User: What surface does this minibinder cover on its target, the YopX protein domain-containing protein from Sphingobacterium haloxyli?

Target sequence: MKLSEYALKNWNGRNIITTISFKEIKILLLDVNQNMITWELLKNLLAIDSNGNIVWIADLPDSEMFGYYLEIKLNENQLLAWIGGTLCTIDPNTGELLKQQFVK

Starting binder: SEEKRELRAYIKEFQEGVAKTMLYYAEKEDDPEVRALYLRIAEIYQLPVVDEAARAELNALADQIFALVGNPHALQSMKNPVKAIKYLVDKLNA

This is the structural model for those sequences.
């Protein structure tokens, strides 16, 4: 599956680390190039529909400044995403950050 | 130049953001030894310049926290900013 032209331009050829299927969308975790970290490039968790259009892009928790997501897992209807020492719970339908907690 | 001024401002914002994250970890940490390590990291990022010696200390502090806590996501999150700040500082000085 190919990312949209918009996603490719914004991620500058980044690889997909993880793909999770949820309903009719695919949730993608992208790698991040440490040499070119900017606010826009740090948002590396997104969902696409069956046509490859972006459905949502997850915001980063404000406690993890200049961080990006490192790992994701789908647990029932909750998307779990790890960033630094923080675990985020994200609504897989909308990309909304529902909860964040320090997990060491 | 304006580019260098903007880059210096970005470096400052980046350092302040990372320091804020480390202060958040320190606030949540129960172990006083680990908490002190997070506080030292935050202190270093609040310096006007994070030079090579400071970056080496940051990496060593991250390793010390990892030895005590064992969280690879946290280790990555502490070392990635050190690499980023080196890149930004090198760019500023080019």
């Amino acid at each position: 599956m190919k990312l949209s032209e918009y996603a490719l331009k914004n991620w500058n050829g980044r690889n997909i680390i993880t793909t999770i299927s949820f309903k009719e969308i695919k949730i993608l975790l992208l790698d991040v190039n440490q040499n070119m970290i900017t606010w826009e490039l740090l948002k590396n968790l997104l969902a696409i529909d069956s046509n490859g259009n972006i459905v949502w892009i997850a915001d980063l928790p404000d406690s993890e400044m200049f961080g990006y997501y490192l790992e994701i897992k789908l647990n029932e209807n909750q998307l779990l995403a790890w960033i630094g020492g923080t675990l985020c719970t994200i609504d897989p339908n909308t990309g909304e950050l529902l909860k964040q907690q320090f997990v060491k | 130049s304006e580019e260098k001024r903007e880059l210096r401002a970005y470096i400052k914002e980046f350092q302040e953001g990372v320091a804020k994250t480390m202060l958040y970890y320190a606030e949540k940490e129960d172990d006083p030894e680990v908490r002190a390590l997070y506080l030292r990291i935050a202190e270093i990022y609040q310096l006007p310049v994070v030079d090579e010696a400071a970056r080496a200390e940051l990496n060593a502090l991250a390793d010390q926290i990892f030895a005590l806590v064992g969280n690879p996501h946290a280790l990555q999150s502490m070392k990635n900013p050190v690499k980023a700040i080196k890149y930004l500082v090198d760019k500023l000085n080019a």

Model: It covers several loops and the strands beside them. Binder helix 1 lies along the target loop from Ser63 to Phe66 and reaches target Gly85 and Phe102. Helix 4 meets target Tyr68, Leu70, Glu71 and Trp82, along with Asn35 and Met36, while binder loops flank target Lys104. All structures and binding outcomes here come from computation, with no experimental measurement behind them.

User: What happens with binder Tyr38 to Thr, in helix 2?

Model: The modelled interaction is essentially unchanged. The tyrosine only grazes target Phe102, and threonine makes no consistent contact, so the ring seems to contribute little. The starting design remains the current lead.

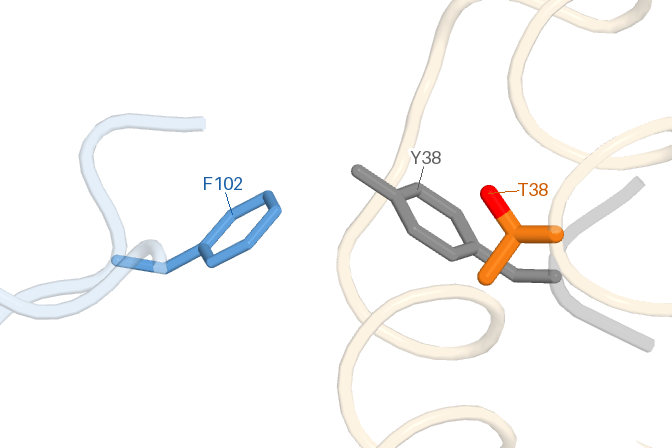
Tyr38 to Thr near target Phe102, with the old side chain in gray, the new one in orange and target residues in blue. Only one of the repeated predictions is pictured each time, with dashes for its possible hydrogen bonds; some don't hold up in repeat predictions, and the text doesn't count them.

User: And binder Gln76 to Leu, in helix 4?

Model: Predicted binding stays about level, and Gln76 is kept. Both side chains rest against target Leu70. Binder Tyr10 and Leu88 gain contact with target Ile37, but binder Glu13 leaves target Phe66 and binder Glu29 loses its salt bridge to target Lys104. These shifts may cancel out.

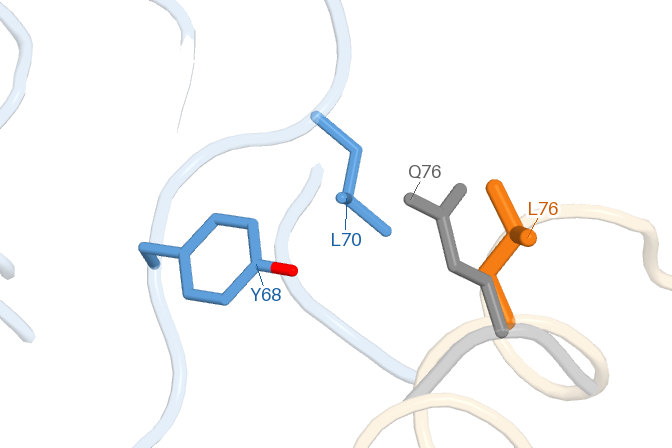
Gln76 to Leu, with target Tyr68 and Leu70.

User: What about the next residue along, Ser77 to Glu?

Model: The modelled interaction gets weaker, so serine stays. It lightly brushes target Gly84 and Gly85. Glutamate lies against Gly84 and hydrogen-bonds to its backbone, but also brings a negative charge close to target Glu64. That repulsion probably outweighs the new bond.

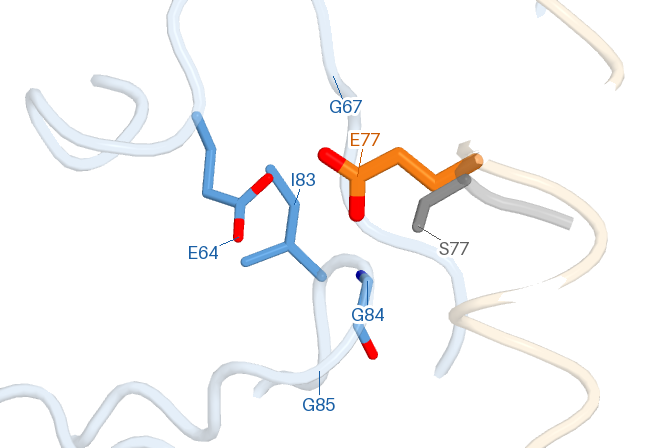
Ser77 to Glu, with target Glu64, Gly84 and Gly85.

User: How does Glu29 to Met fare, in the binder loop after helix 1?

Model: It strengthens the modelled interaction, and this variant becomes the current lead. Glutamate forms a salt bridge with target Lys104, whereas methionine nestles against both Lys104 and target Phe102. A flexible nonpolar chain plausibly suits the aromatic ring and the lysine's hydrocarbon stem. The gain comes even though binder Thr21 and Asn71 lose hydrogen bonds to the backbone of target Ser63 and Lys104, respectively.

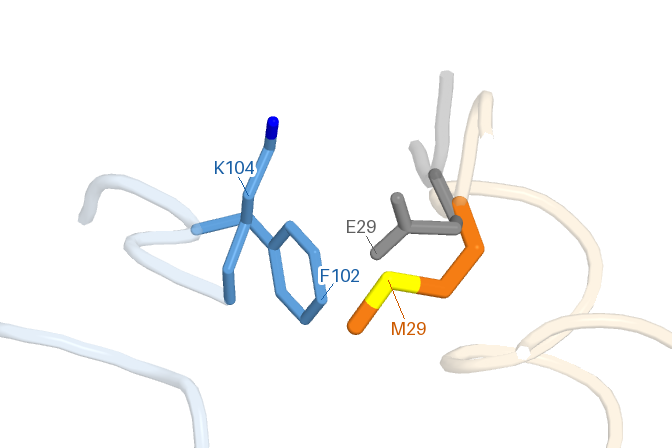
Glu29 to Met, with target Phe102 and Lys104.

User: What does binder Ala84 to Leu do in helix 4?

Model: The modelled interaction weakens, and alanine is retained. Alanine skims target Gln34, and leucine only skims Gln34 and Met36, so the extra bulk finds no snug fit. Binder Thr21 regains its bond to the target Ser63 backbone, which leaves the decline without a clear explanation in the contacts.

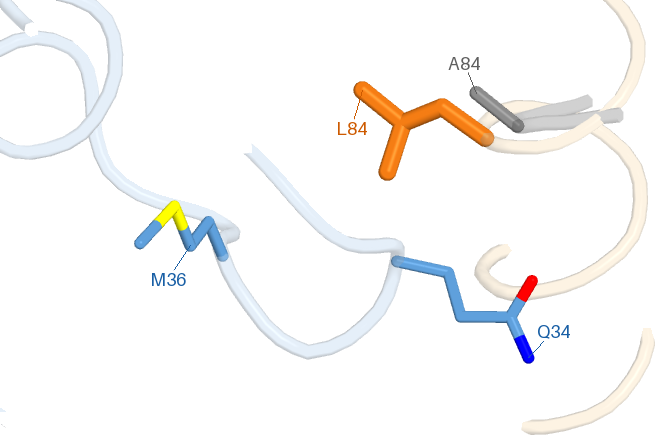
Ala84 to Leu, with target Gln34 and Met36.

User: And binder Tyr25 to Val, in helix 1?

Model: This variant is much weaker in the model and is dropped. Tyrosine sits against target Glu64, Gly85 and Phe102, hydrogen-bonding to Glu64 and the Gly85 backbone. Valine has neither that reach nor a hydroxyl, and the binder can no longer be placed reliably on the target.

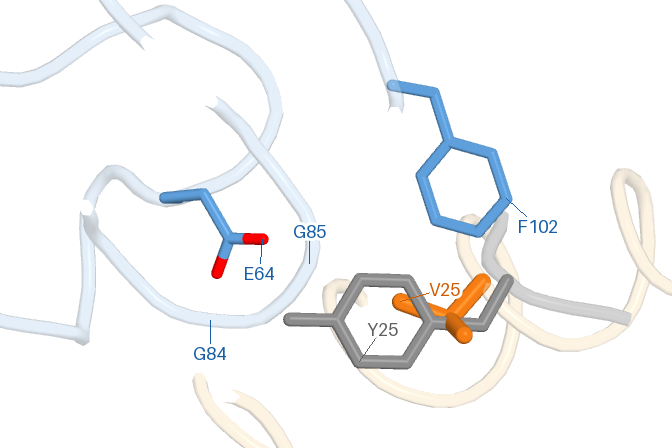
Tyr25 to Val, with target Glu64, Gly85 and Phe102.

User: A turn earlier in that helix, what about Thr21 to His?

Model: The modelled interaction gets far weaker, so Thr21 stays. Threonine touches target Glu64 and hydrogen-bonds to the backbone of target Met65. Histidine keeps the Glu64 contact but bonds to Glu64 in place of Met65. Binder Tyr10 and Glu13 also lose target Phe66, while binder Phe14 picks up target Trp39, suggesting that the larger ring shifts the helix.

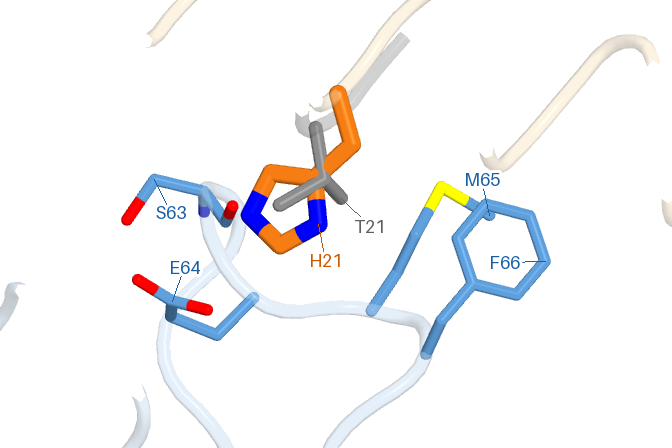
Thr21 to His, with target Glu64, Met65 and Phe66.

User: What comes of binder Asn80 to Ile, in helix 4?

Model: Predicted binding weakens sharply, and the substitution is left behind. Asparagine hydrogen-bonds to target Tyr68, whereas isoleucine can only lean against it. Binder Thr21 also trades its contacts with target Glu64 and Met65 for a bond to the Ser63 backbone, and binder Asn71 regains its bond to the target Lys104 backbone. The polar link to Tyr68 may help set how the whole binder sits.

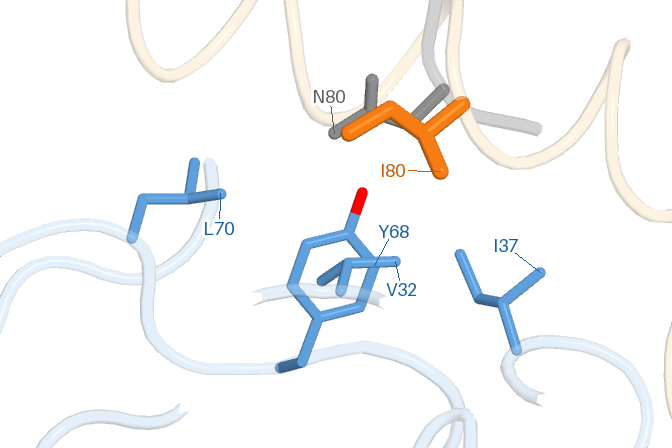
Asn80 to Ile, with target Tyr68 and Leu70.

User: How about binder Tyr25 to Asn?

Model: The modelled interaction becomes much weaker, and the current lead stands. Asparagine makes only glancing contact with target Glu64 and Phe102, without the tyrosine's hydrogen bonds. Among other shifts, binder Thr21 slips from target Glu64 and Met65 toward Ser63, and binder Met29 loses target Lys104. Polarity alone apparently cannot replace a long aromatic side chain.

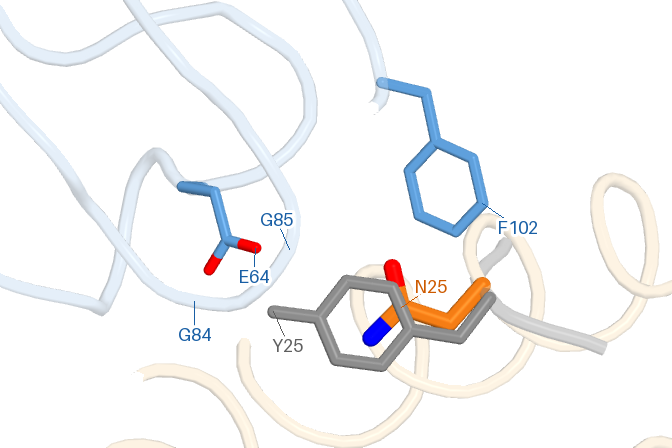
Tyr25 to Asn, with target Glu64, Gly85 and Phe102.

User: And binder Thr21 to Phe?

Model: Predicted binding is far weaker, so this is set aside. Phenylalanine cannot make threonine's hydrogen bond to the target Met65 backbone, and no dependable bound arrangement emerges. Taken with histidine, this suggests there is too little room for a ring beside target Glu64.

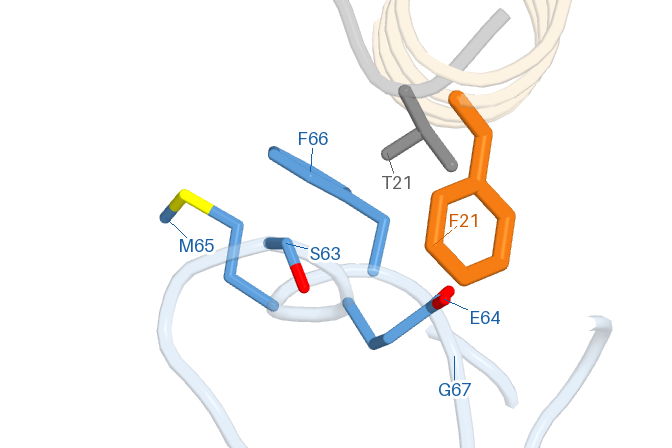
Thr21 to Phe, with target Glu64 and Met65.

User: What does binder Tyr38 to Arg do?

Model: The modelled interaction gets stronger, and Arg38 joins Met29 in the current lead. Tyrosine has no persistent target contact at this stage, and arginine only just reaches target Lys104. Meanwhile, binder Tyr25 gains hydrogen bonds to the side chain and backbone of target Thr86, and binder Asn71 bonds to the target Val103 backbone. The benefit may therefore be indirect, through better seating of other residues.

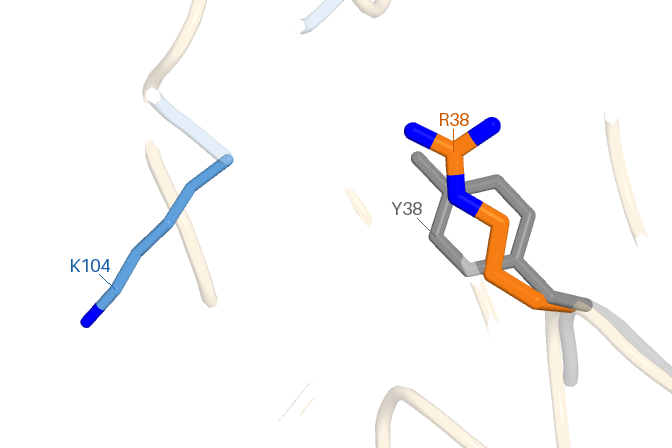
Tyr38 to Arg, with target Lys104.

User: What about reversing a charge in binder helix 1, Lys20 to Glu?

Model: There is no appreciable change in the modelled interaction, and Lys20 remains. Neither side chain holds a lasting target contact, which may be why the charge matters little. Binder Thr21 loses its bond to the target Met65 backbone at no evident cost, so that bond alone is unlikely to explain the preference for threonine.

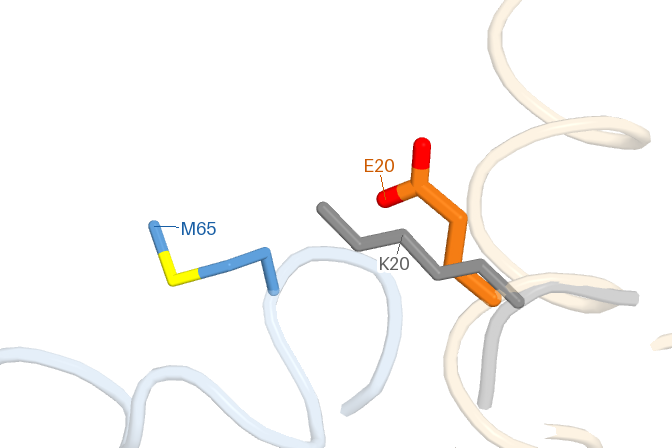
Lys20 to Glu, with target Met65.

User: And binder Ala74 to Leu, in helix 4?

Model: That makes the modelled interaction much weaker, so alanine stays. It brushes target Gly84 and Lys104, and leucine adds only a faint touch on Gly85. Binder Ser77 gains contact with target Gly84, but binder Tyr25 loses its bonds to target Thr86 and binder Met29 leaves target Lys104. The added bulk probably nudges these neighbours out of place.

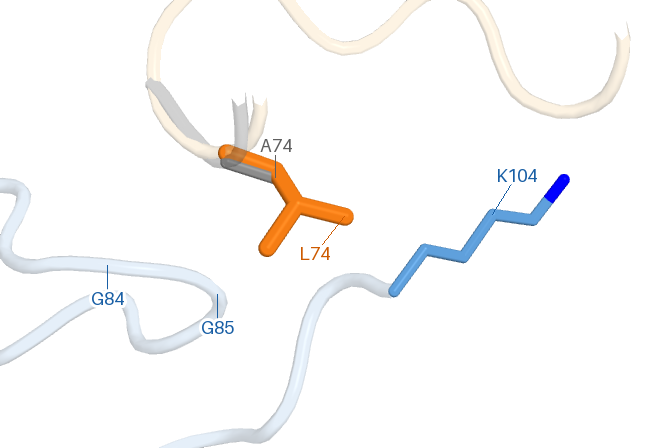
Ala74 to Leu, with target Gly84, Gly85 and Lys104.

User: How does binder Tyr25 to Ser turn out?

Model: The modelled interaction is far weaker, and tyrosine is kept. In the current lead it hydrogen-bonds to target Glu64, Gly85 and Thr86 and lies against Phe102. With serine, the prediction finds no trustworthy placement for the binder. A hydroxyl seems of little use without the ring that carries it out to those partners.

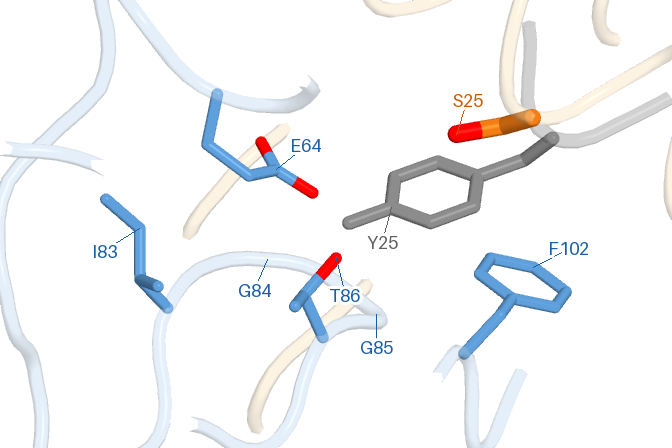
Tyr25 to Ser, with target Glu64, Gly85, Thr86 and Phe102.

User: What happens with binder Lys20 to Pro?

Model: Predicted binding weakens greatly, and the variant is discarded. Lysine has no regular target contact to lose, yet with proline the binding arrangement becomes uncertain. Since glutamate is tolerated, the likely cause is the backbone: proline lacks the amide hydrogen a helix needs and could distort helix 1 just before binder Thr21.

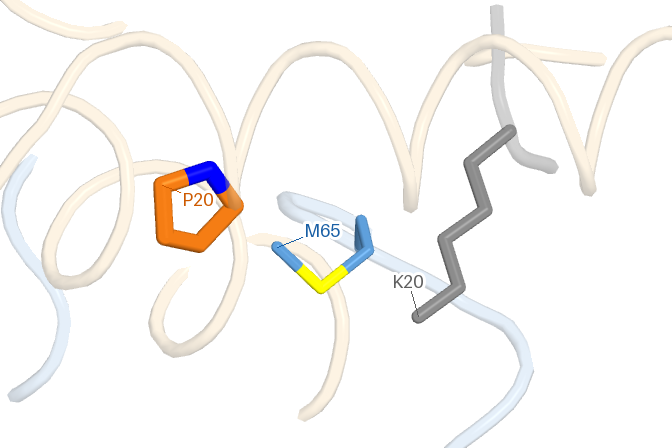
Lys20 to Pro near target Met65, with the variant laid onto the earlier design's pose.

User: And binder Pro81 to Lys, in helix 4?

Model: Here the modelled interaction grows stronger, making this variant the current lead. Proline has no sustained target contact, while lysine forms a salt bridge with target Glu64. Binder Ser77 now hydrogen-bonds to Glu64 too, and binder Asn71 to the target Gly84 backbone. Binder Tyr25 exchanges its backbone bond to target Gly85 for one to Ser63. Complementing the charge of Glu64 is a plausible reason for the gain, though removing proline may also help the helix.

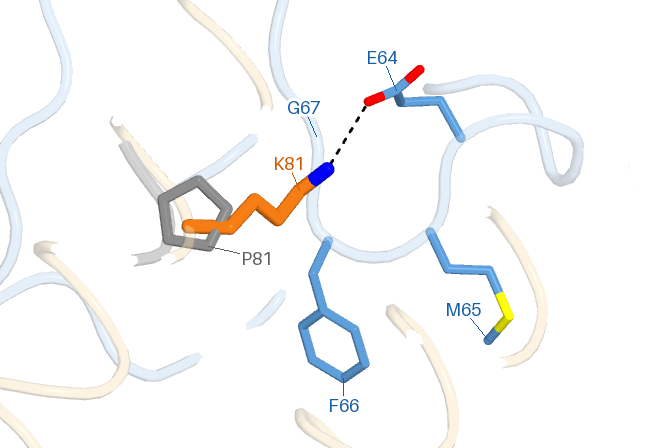
Pro81 to Lys, with target Glu64 and Met65.

User: Which design comes out best overall?

Model: The one combining Glu29 to Met, Tyr38 to Arg and Pro81 to Lys. Its modelled interaction is much stronger than the starting design's, and its interface is predicted with confidence.

Final binder: SEEKRELRAYIKEFQEGVAKTMLYYAEKMDDPEVRALRLRIAEIYQLPVVDEAARAELNALADQIFALVGNPHALQSMKNKVKAIKYLVDKLNA

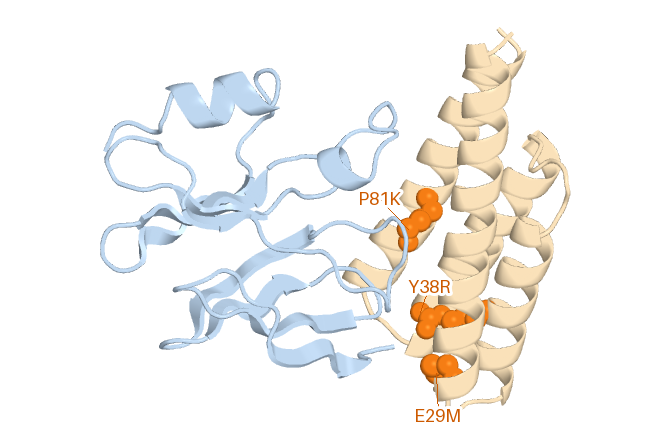
The whole final complex, with the target in pale blue, the binder in pale orange and side chains that differ from the start as orange spheres.

User: So what does this target want from a binder?

Model: The predictions favor surrounding target Glu64 with complementary groups: tyrosine at binder position 25, reaching also to target Thr86 and Phe102, a compact threonine at 21, serine at 77 and a positive lysine at 81. They favor a hydrogen-bonding asparagine at 80 for target Tyr68, and a flexible nonpolar methionine at 29 against target Phe102 and Lys104. Arginine is preferred at 38, where it bonds to the Lys104 backbone in the final model.

Binder Tyr10 and Phe14 cover target Phe66, and binder His73 meets target Leu70, Glu71 and Trp82, though no variant tests these positions. Binder position 76 accepts glutamine or leucine, and 20 accepts either charge.

The changes that weaken predicted binding, and so are best avoided, are shrinking Tyr25, putting a ring at 21, making 80 nonpolar, enlarging Ala74 or Ala84, placing proline at 20 within helix 1, and bringing a negative charge near target Glu64 from position 77.